Substitutions in an antibody Fv modelled against a GatB/Yqey family protein

The target, a GatB/Yqey family protein from Katanobacteria (possibly a single domain of it): MTVAQIKLKLYEAQKGRDALRVSVLRYLLAAINNAEIAFRTQGKMLGAADVESIIEKQIEQRVDSIQSYKAGNRQDLVDNEAAEMRILKELLDDAQ

The starting heavy and light variable domains: VH: DVQLKQSGPGLVQPSQSLSITCTVSGFSLSLNSLHWVRQSPGKGLEWLGVIRYDGKTLYNAAFISRLTISKDNSKSQVFFKMNSLQANDTGIYYCGRLYLFSKRHYWGQGTSVTVSS VL: DIQMTQTTSSLSASLGDRVTISCRASQDVDDFLNWYQQKPDGTVKLLIYYASKLQSGVPSRFSGSGSGTDYSLTISNLEQEDIATYFCQQSYENPWTFGGGTKLEIK

Here is the predicted structure of the unmutated complex.
Amino acid sequence: MTVAQIKLKLYEAQKGRDALRVSVLRYLLAAINNAEIAFRTQGKMLGAADVESIIEKQIEQRVDSIQSYKAGNRQDLVDNEAAEMRILKELLDDAQ
Amino acid sequence: DVQLKQSGPGLVQPSQSLSITCTVSGFSLSLNSLHWVRQSPGKGLEWLGVIRYDGKTLYNAAFISRLTISKDNSKSQVFFKMNSLQANDTGIYYCGRLYLFSKRHYWGQGTSVTVSS
Amino acid sequence: DIQMTQTTSSLSASLGDRVTISCRASQDVDDFLNWYQQKPDGTVKLLIYYASKLQSGVPSRFSGSGSGTDYSLTISNLEQEDIATYFCQQSYENPWTFGGGTKLEIK
Repeated sequence: MTVAQIKLKLYEAQKGRDALRVSVLRYLLAAINNAEIAFRTQGKMLGAADVESIIEKQIEQRVDSIQSYKAGNRQDLVDNEAAEMRILKELLDDAQ
Repeated sequence: DVQLKQSGPGLVQPSQSLSITCTVSGFSLSLNSLHWVRQSPGKGLEWLGVIRYDGKTLYNAAFISRLTISKDNSKSQVFFKMNSLQANDTGIYYCGRLYLFSKRHYWGQGTSVTVSS
Repeated sequence: DIQMTQTTSSLSASLGDRVTISCRASQDVDDFLNWYQQKPDGTVKLLIYYASKLQSGVPSRFSGSGSGTDYSLTISNLEQEDIATYFCQQSYENPWTFGGGTKLEIK
């Protein structure tokens, strides 16, 4: 999965007015940009495998949130996190 | 290509320490967590702990008093040290990049450890 | 901690058989359940992740099923190379935990 592929998916989500997907992809691209900056200060380039690691990290964050919301009986928040996680899982499935 | 290569001694005397270095390639330790698992004849597979991308560590409670995991991101190395080994610590010790949701799990080749009496 | 139970510790089968290995979690693990193969030489390989997804390079005769607390690994058309010990593992919460393993032998 490349940055260019994610940007294309963002463009398609914007055209389709998929607000949740737009939000998830923008947040992901911001995280990727931050990682690119950190790599550049070390003379390194961010590769496709690094992008997938960032996506997995954001999935882990959603799993943590889901467990917390389930413990608090907040099914509405569980559903929101699950929907965002589904978008991130699709990116990993497409790359695979 | 992703590789995890393990080094360290295979024979350890009782009460001594085990040190294993996991050297990784094909991914960055600043973006990935690295897990440690062992296989022993008496207990099967056991998760020992993890060092996260941000450097935080989590340990299995049974090992927390004698296990230290650390890393050097610039050298792509993760260091495993377990103190006070006994005969029942004999087994094969693995480092691994293990994900919650992805098919890209990779294991080191394993370090066979024998604790001689 | 989440306990993972594989009640069958050893299983014998013939080449070509269909084999099912069961795994039970002490609580719902929300499909965060993996299956690993350990060959006699000690090599450990992921077969199935997220309960039912096949890892790259794993033959399609391997499949995973189940949900909640009850999960299964199925091997269809058993081959000689499938002699191994199979472990389930939950990644729902730390500490990650493994089942005790099921050793598969060919009759």

The site was mostly helical. It ran from target F39 across an acid-rich stretch between D50 and K70, and on to M85 through Q96 at the C-terminal end. Residues are numbered sequentially along each chain, not by an antibody scheme. Every structure and outcome here was computed, and no binding was measured.

The first candidate was heavy R104->K in CDR-H3, where the arginine lay against target E52 and formed a salt bridge with it. Predicted binding was unchanged, and the starting design was kept. Lysine preserved the salt bridge with less packing, so either positive side chain seemed adequate.

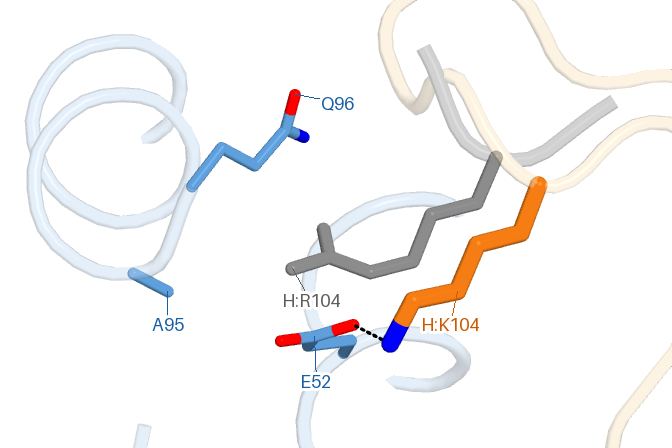
Heavy R104->K near target E52 and Q96, with the old side chain gray, the new one orange and target residues blue. The close-ups each come from a single predicted structure, whose polar contacts are dashed; some don't hold up in repeat predictions, and the text doesn't count them.

Heavy Y53->W replaced a CDR-H2 tyrosine that rested on target K57. The modelled interaction got stronger, and this became the best design so far. Tryptophan reached target E60 as well as K57, probably because its broader ring could cover more of the carbon stems of these long side chains.

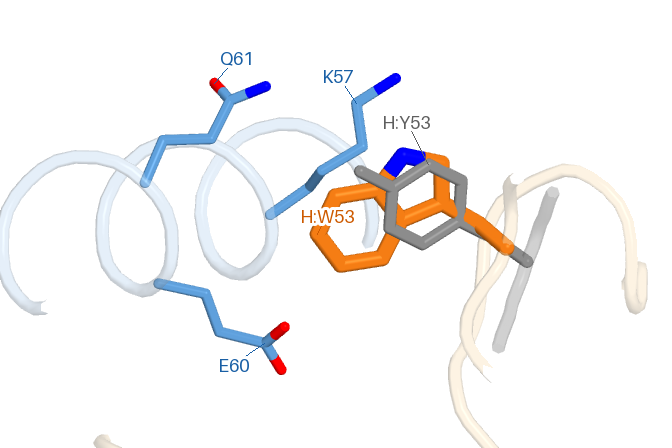
Heavy Y53->W with target K57, E60 and Q61.

In CDR-L3, light Y92 touched target Q67, bonded to it through the backbone, and hydrogen-bonded to target K70. Light Y92->W outperformed the best design so far in silico and was carried forward. The K70 bond disappeared, but the Q67 contacts remained and the indole settled against target V63 and I66. Covering this nonpolar patch was probably worth more than an exposed hydrogen bond.

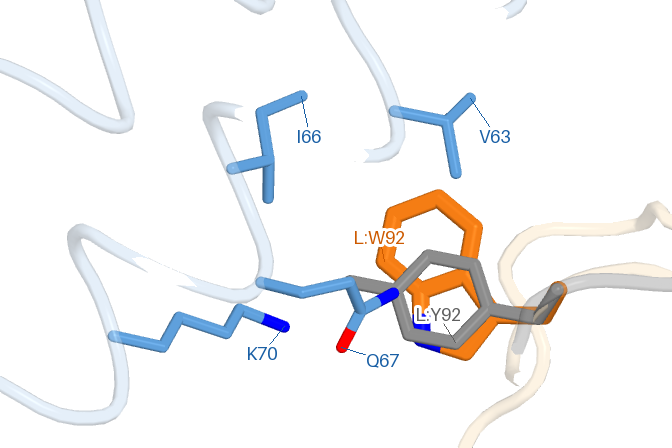
Light Y92->W with target V63, I66, Q67 and K70.

Light W96->R changed a CDR-L3 residue that had no persistent contact with the target. It was predicted to be harmless but brought no gain, and was not kept. Arginine did not engage the target either, so its charge apparently found no partner, although a few heavy-chain contacts shifted.

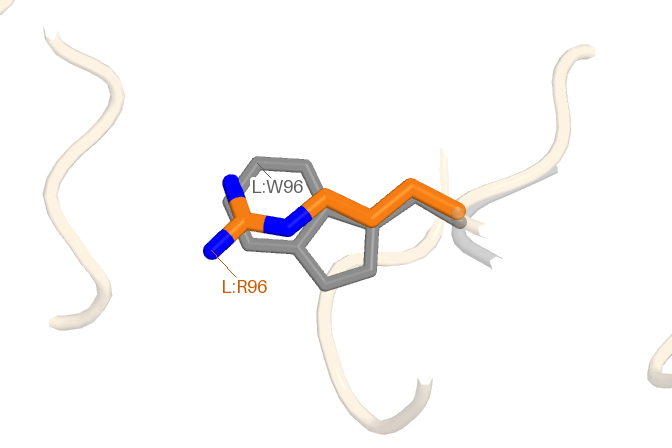
Light W96->R, with no target residue near enough to be drawn.

Heavy F101, in CDR-H3, lay among target I59, K89, L92 and D93 and made a backbone hydrogen bond to target E56. With heavy F101->K, predicted binding stayed about level, and phenylalanine was retained. Lysine kept the backbone bond and the packing on K89 and L92, lost I59, and formed a salt bridge with D93. The new charge pair may have offset the lost nonpolar contact.

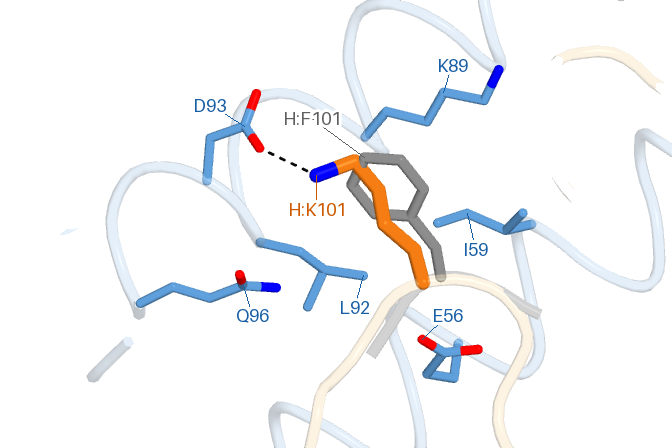
Heavy F101->K with target E56, I59, K89, L92 and D93.

The next candidate, heavy L31->T, altered a CDR-H1 leucine nestled against target F39, D50 and I54. Predicted binding was greatly reduced, and the substitution was dropped. Threonine touched only F39, and some contacts in the other heavy loops went too. It was probably too short and polar to fill the space leucine had occupied.

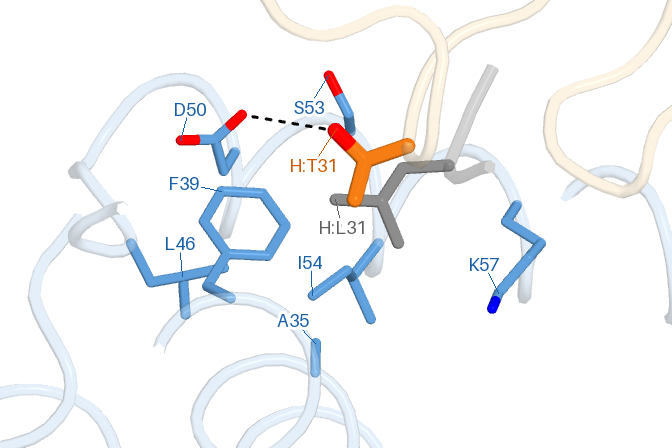
Heavy L31->T with target F39, D50, I54 and their neighbors.

Heavy L100->N replaced a CDR-H3 leucine that covered target I59, E60 and V63 and bonded to target E56 through its backbone. The candidate performed about the same in silico and was not adopted. Asparagine kept only the E60 contact, and the salt bridge from heavy R52 to target D64 was among the losses elsewhere. However, heavy R97 gained a hydrogen bond to target S53 and a salt bridge with E56, which may have compensated.

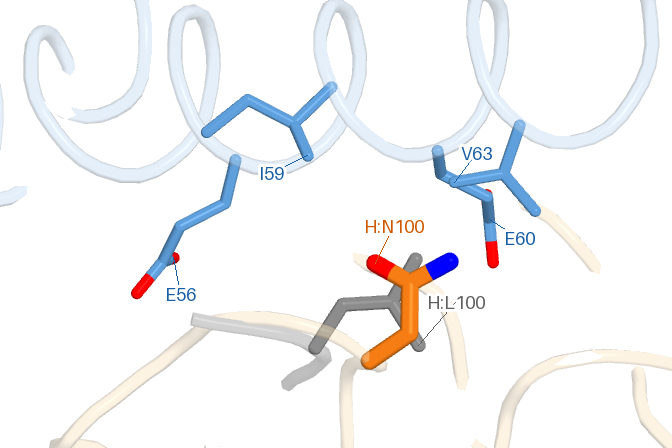
Heavy L100->N with target E56, I59, E60 and V63.

One candidate combined heavy R104->K with light F32->W. The arginine had paired with target E52, and the CDR-L1 phenylalanine had leaned on target V63 and M85. Together they were predicted to be harmful, and neither was kept. Tryptophan held the old contacts and added target K89, but lysine now made no lasting contact, and heavy S28 came away from target F39. Since R104->K alone had been neutral in the starting design, the bulkier ring may have shifted the fit, but it was never tried alone.

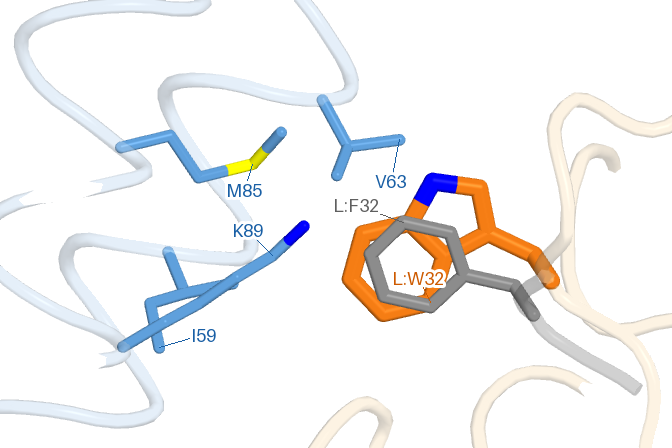
Light F32->W with target I59, V63, M85 and K89.

Heavy R52->G removed a CDR-H2 side chain that formed a salt bridge with target D64. The modelled interaction got weaker, so arginine stayed. Glycine made no stable contact, and neighboring heavy W53 lost its touch on target Q61. The salt bridge had also vanished with heavy L100->N at no net cost, so a more flexible or less supported loop may have been part of the reason.

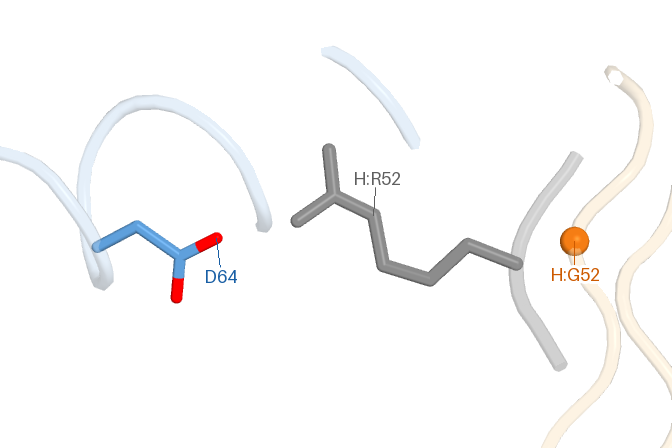
Heavy R52->G with target D64.

Heavy L31->E put a charge in place of the leucine lying on target F39, D50 and I54. This candidate underperformed by a wide margin in silico and was set aside. Glutamate formed a salt bridge with target K57 but lost all of leucine's packing. As with threonine, giving up nonpolar contact seemed costly, and an acid near target D50 may have added repulsion.

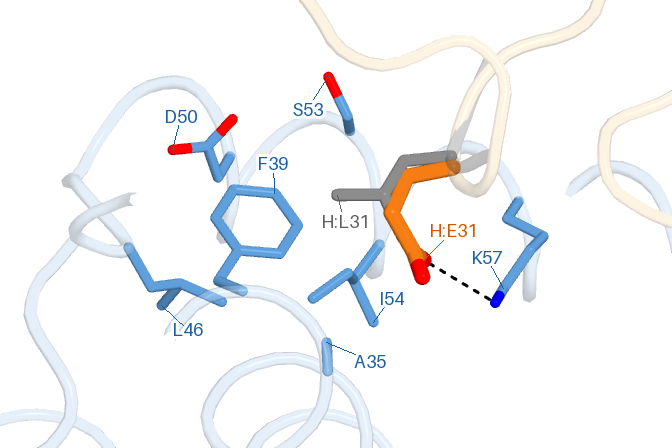
Heavy L31->E with target F39, D50, I54 and K57.

Heavy Y99->R and light N94->K were tried together. The CDR-H3 tyrosine had hydrogen-bonded to target S53 and rested on E56, while the CDR-L3 asparagine had no regular partner on the target. Predicted binding improved, and the pair entered the best design so far. Arginine kept the S53 and E56 contacts and added a salt bridge with target E52, while lysine bridged to target E60 and D64. Both placed positive charge beside the acidic helix, a plausible reason for the gain, though their separate contributions are unknown.

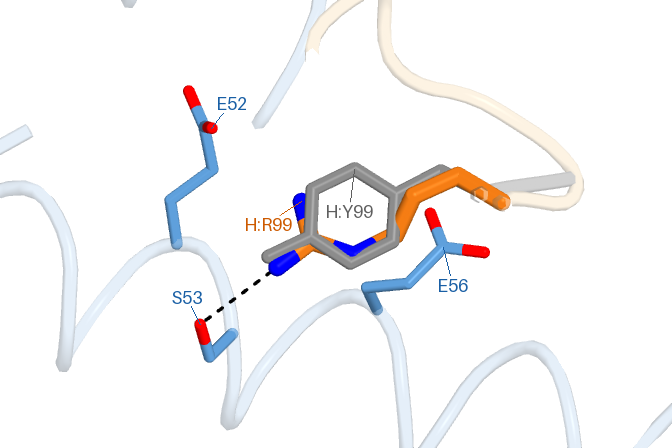
Heavy Y99->R with target E52, S53 and E56.

Heavy K103->Q exchanged a CDR-H3 lysine that hydrogen-bonded to Q96, the target's terminal residue. The modelled interaction was about as strong as before, and lysine was left in place. Glutamine had no consistent contact, suggesting that this bond to the chain end contributed little.

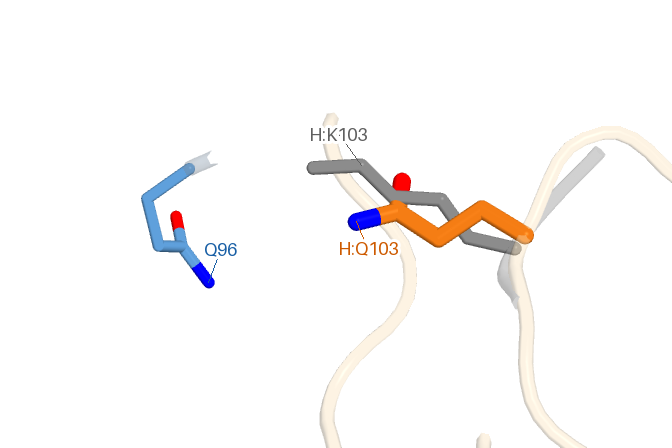
Heavy K103->Q with target Q96.

Light F32->H put a smaller, more polar ring where phenylalanine met target V63 and M85. It made no clear difference to predicted binding and was not carried forward. Histidine gave up that packing and hydrogen-bonded to target K89, apparently an even trade.

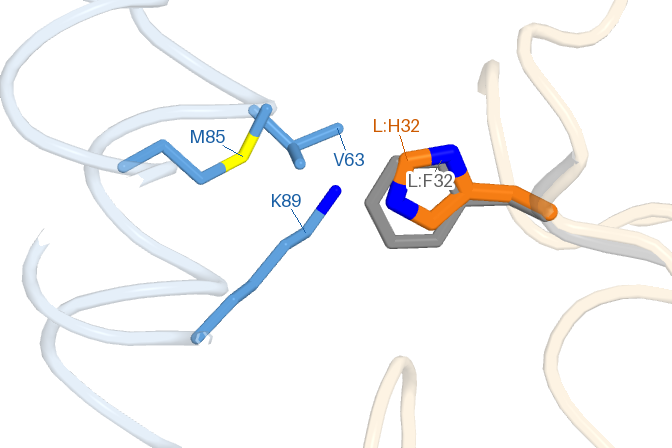
Light F32->H with target V63, M85 and K89.

Heavy F101->Y added a hydroxyl to the ring sitting among target I59, K89, L92 and D93, at the position whose backbone bonded to E56. The substitution was predicted to be neutral and was not taken up. Tyrosine preserved those contacts and added a hydrogen bond to D93, which may have done little more than replace bonds to water.

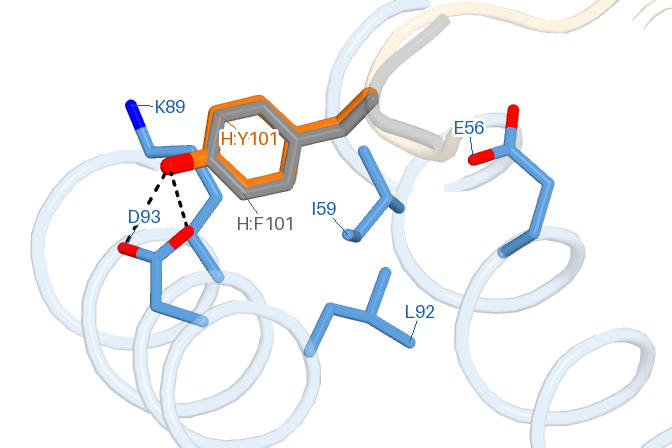
Heavy F101->Y with target E56, I59, K89, L92 and D93.

Another candidate paired heavy S33->A with light E93->Q. The CDR-H1 serine had hydrogen-bonded to target E60, and the CDR-L3 glutamate only grazed target Q67. Predicted binding was essentially unchanged, and neither was retained. Alanine lost the bond, and glutamine remained just as marginal. Neither original side chain appeared essential, although opposing effects could have cancelled.

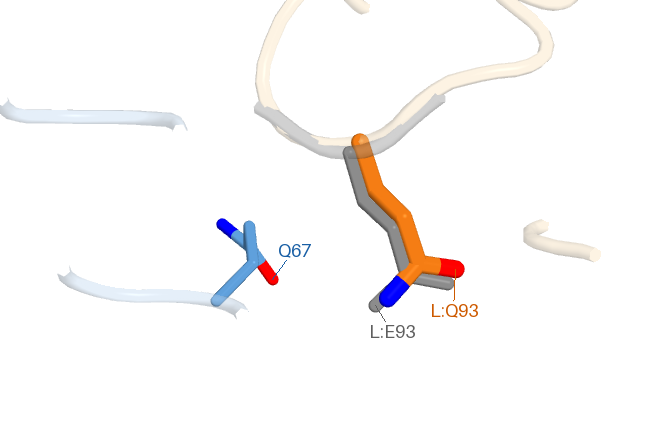
Light E93->Q with target Q67.

Heavy L100->I swapped in an isomer of the leucine that lay over target I59, E60 and V63 with a backbone bond to E56. It matched the best design so far in silico without displacing it. Isoleucine reproduced these contacts, so the different branching seemed easy to accommodate, although heavy S33 lost its bond to target E60.

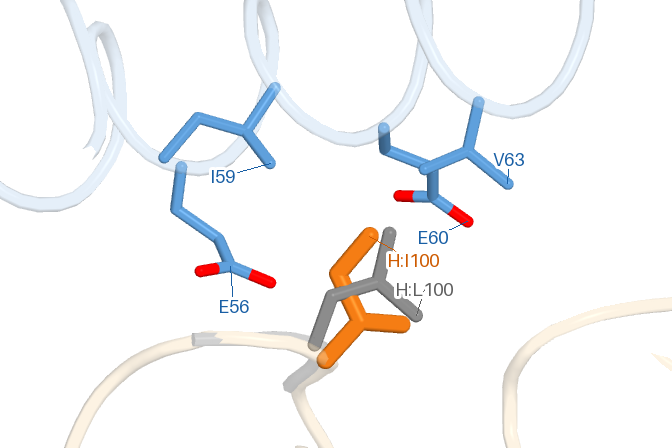
Heavy L100->I with target E56, I59, E60 and V63.

The best design overall carried heavy Y53->W, heavy Y99->R, light Y92->W and light N94->K. It far outperformed the starting design in silico, and its interface was predicted with confidence.

Its sequence was: VH: DVQLKQSGPGLVQPSQSLSITCTVSGFSLSLNSLHWVRQSPGKGLEWLGVIRWDGKTLYNAAFISRLTISKDNSKSQVFFKMNSLQANDTGIYYCGRLRLFSKRHYWGQGTSVTVSS VL: DIQMTQTTSSLSASLGDRVTISCRASQDVDDFLNWYQQKPDGTVKLLIYYASKLQSGVPSRFSGSGSGTDYSLTISNLEQEDIATYFCQQSWEKPWTFGGGTKLEIK

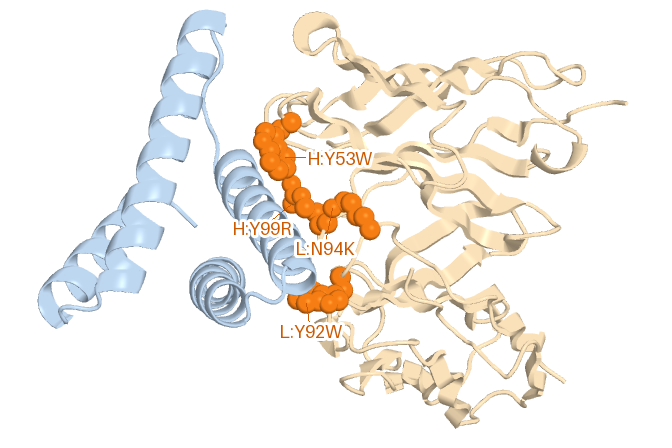
The final complex, with the target pale blue, the binder pale orange and the side chains that differ from the start as orange spheres.

For this target, the predictions favored broad nonpolar contact combined with positive charges placed beside its acids. Leucine at heavy 31, against target F39, D50 and I54, was the clearest requirement. Tryptophan was preferred to tyrosine at heavy 53, over target K57, E60 and Q61, and at light 92, over target V63 and I66. Arginine at heavy 99 and lysine at light 94 were favored as a pair, meeting target E52, E60 and D64.

Heavy 100 and 101 sat centrally, with backbone bonds to target E56, yet the models allowed some latitude: leucine, isoleucine or asparagine at the first, and phenylalanine, tyrosine or lysine at the second. Light 32 accepted histidine, and heavy 103 and light 96 tolerated the changes tried. The predictions argued against a short polar or acidic residue at heavy 31, glycine at heavy 52, and tryptophan at light 32 combined with lysine at heavy 104. A new hydrogen bond or salt bridge did not guarantee better predicted binding, particularly when it came at the expense of packing.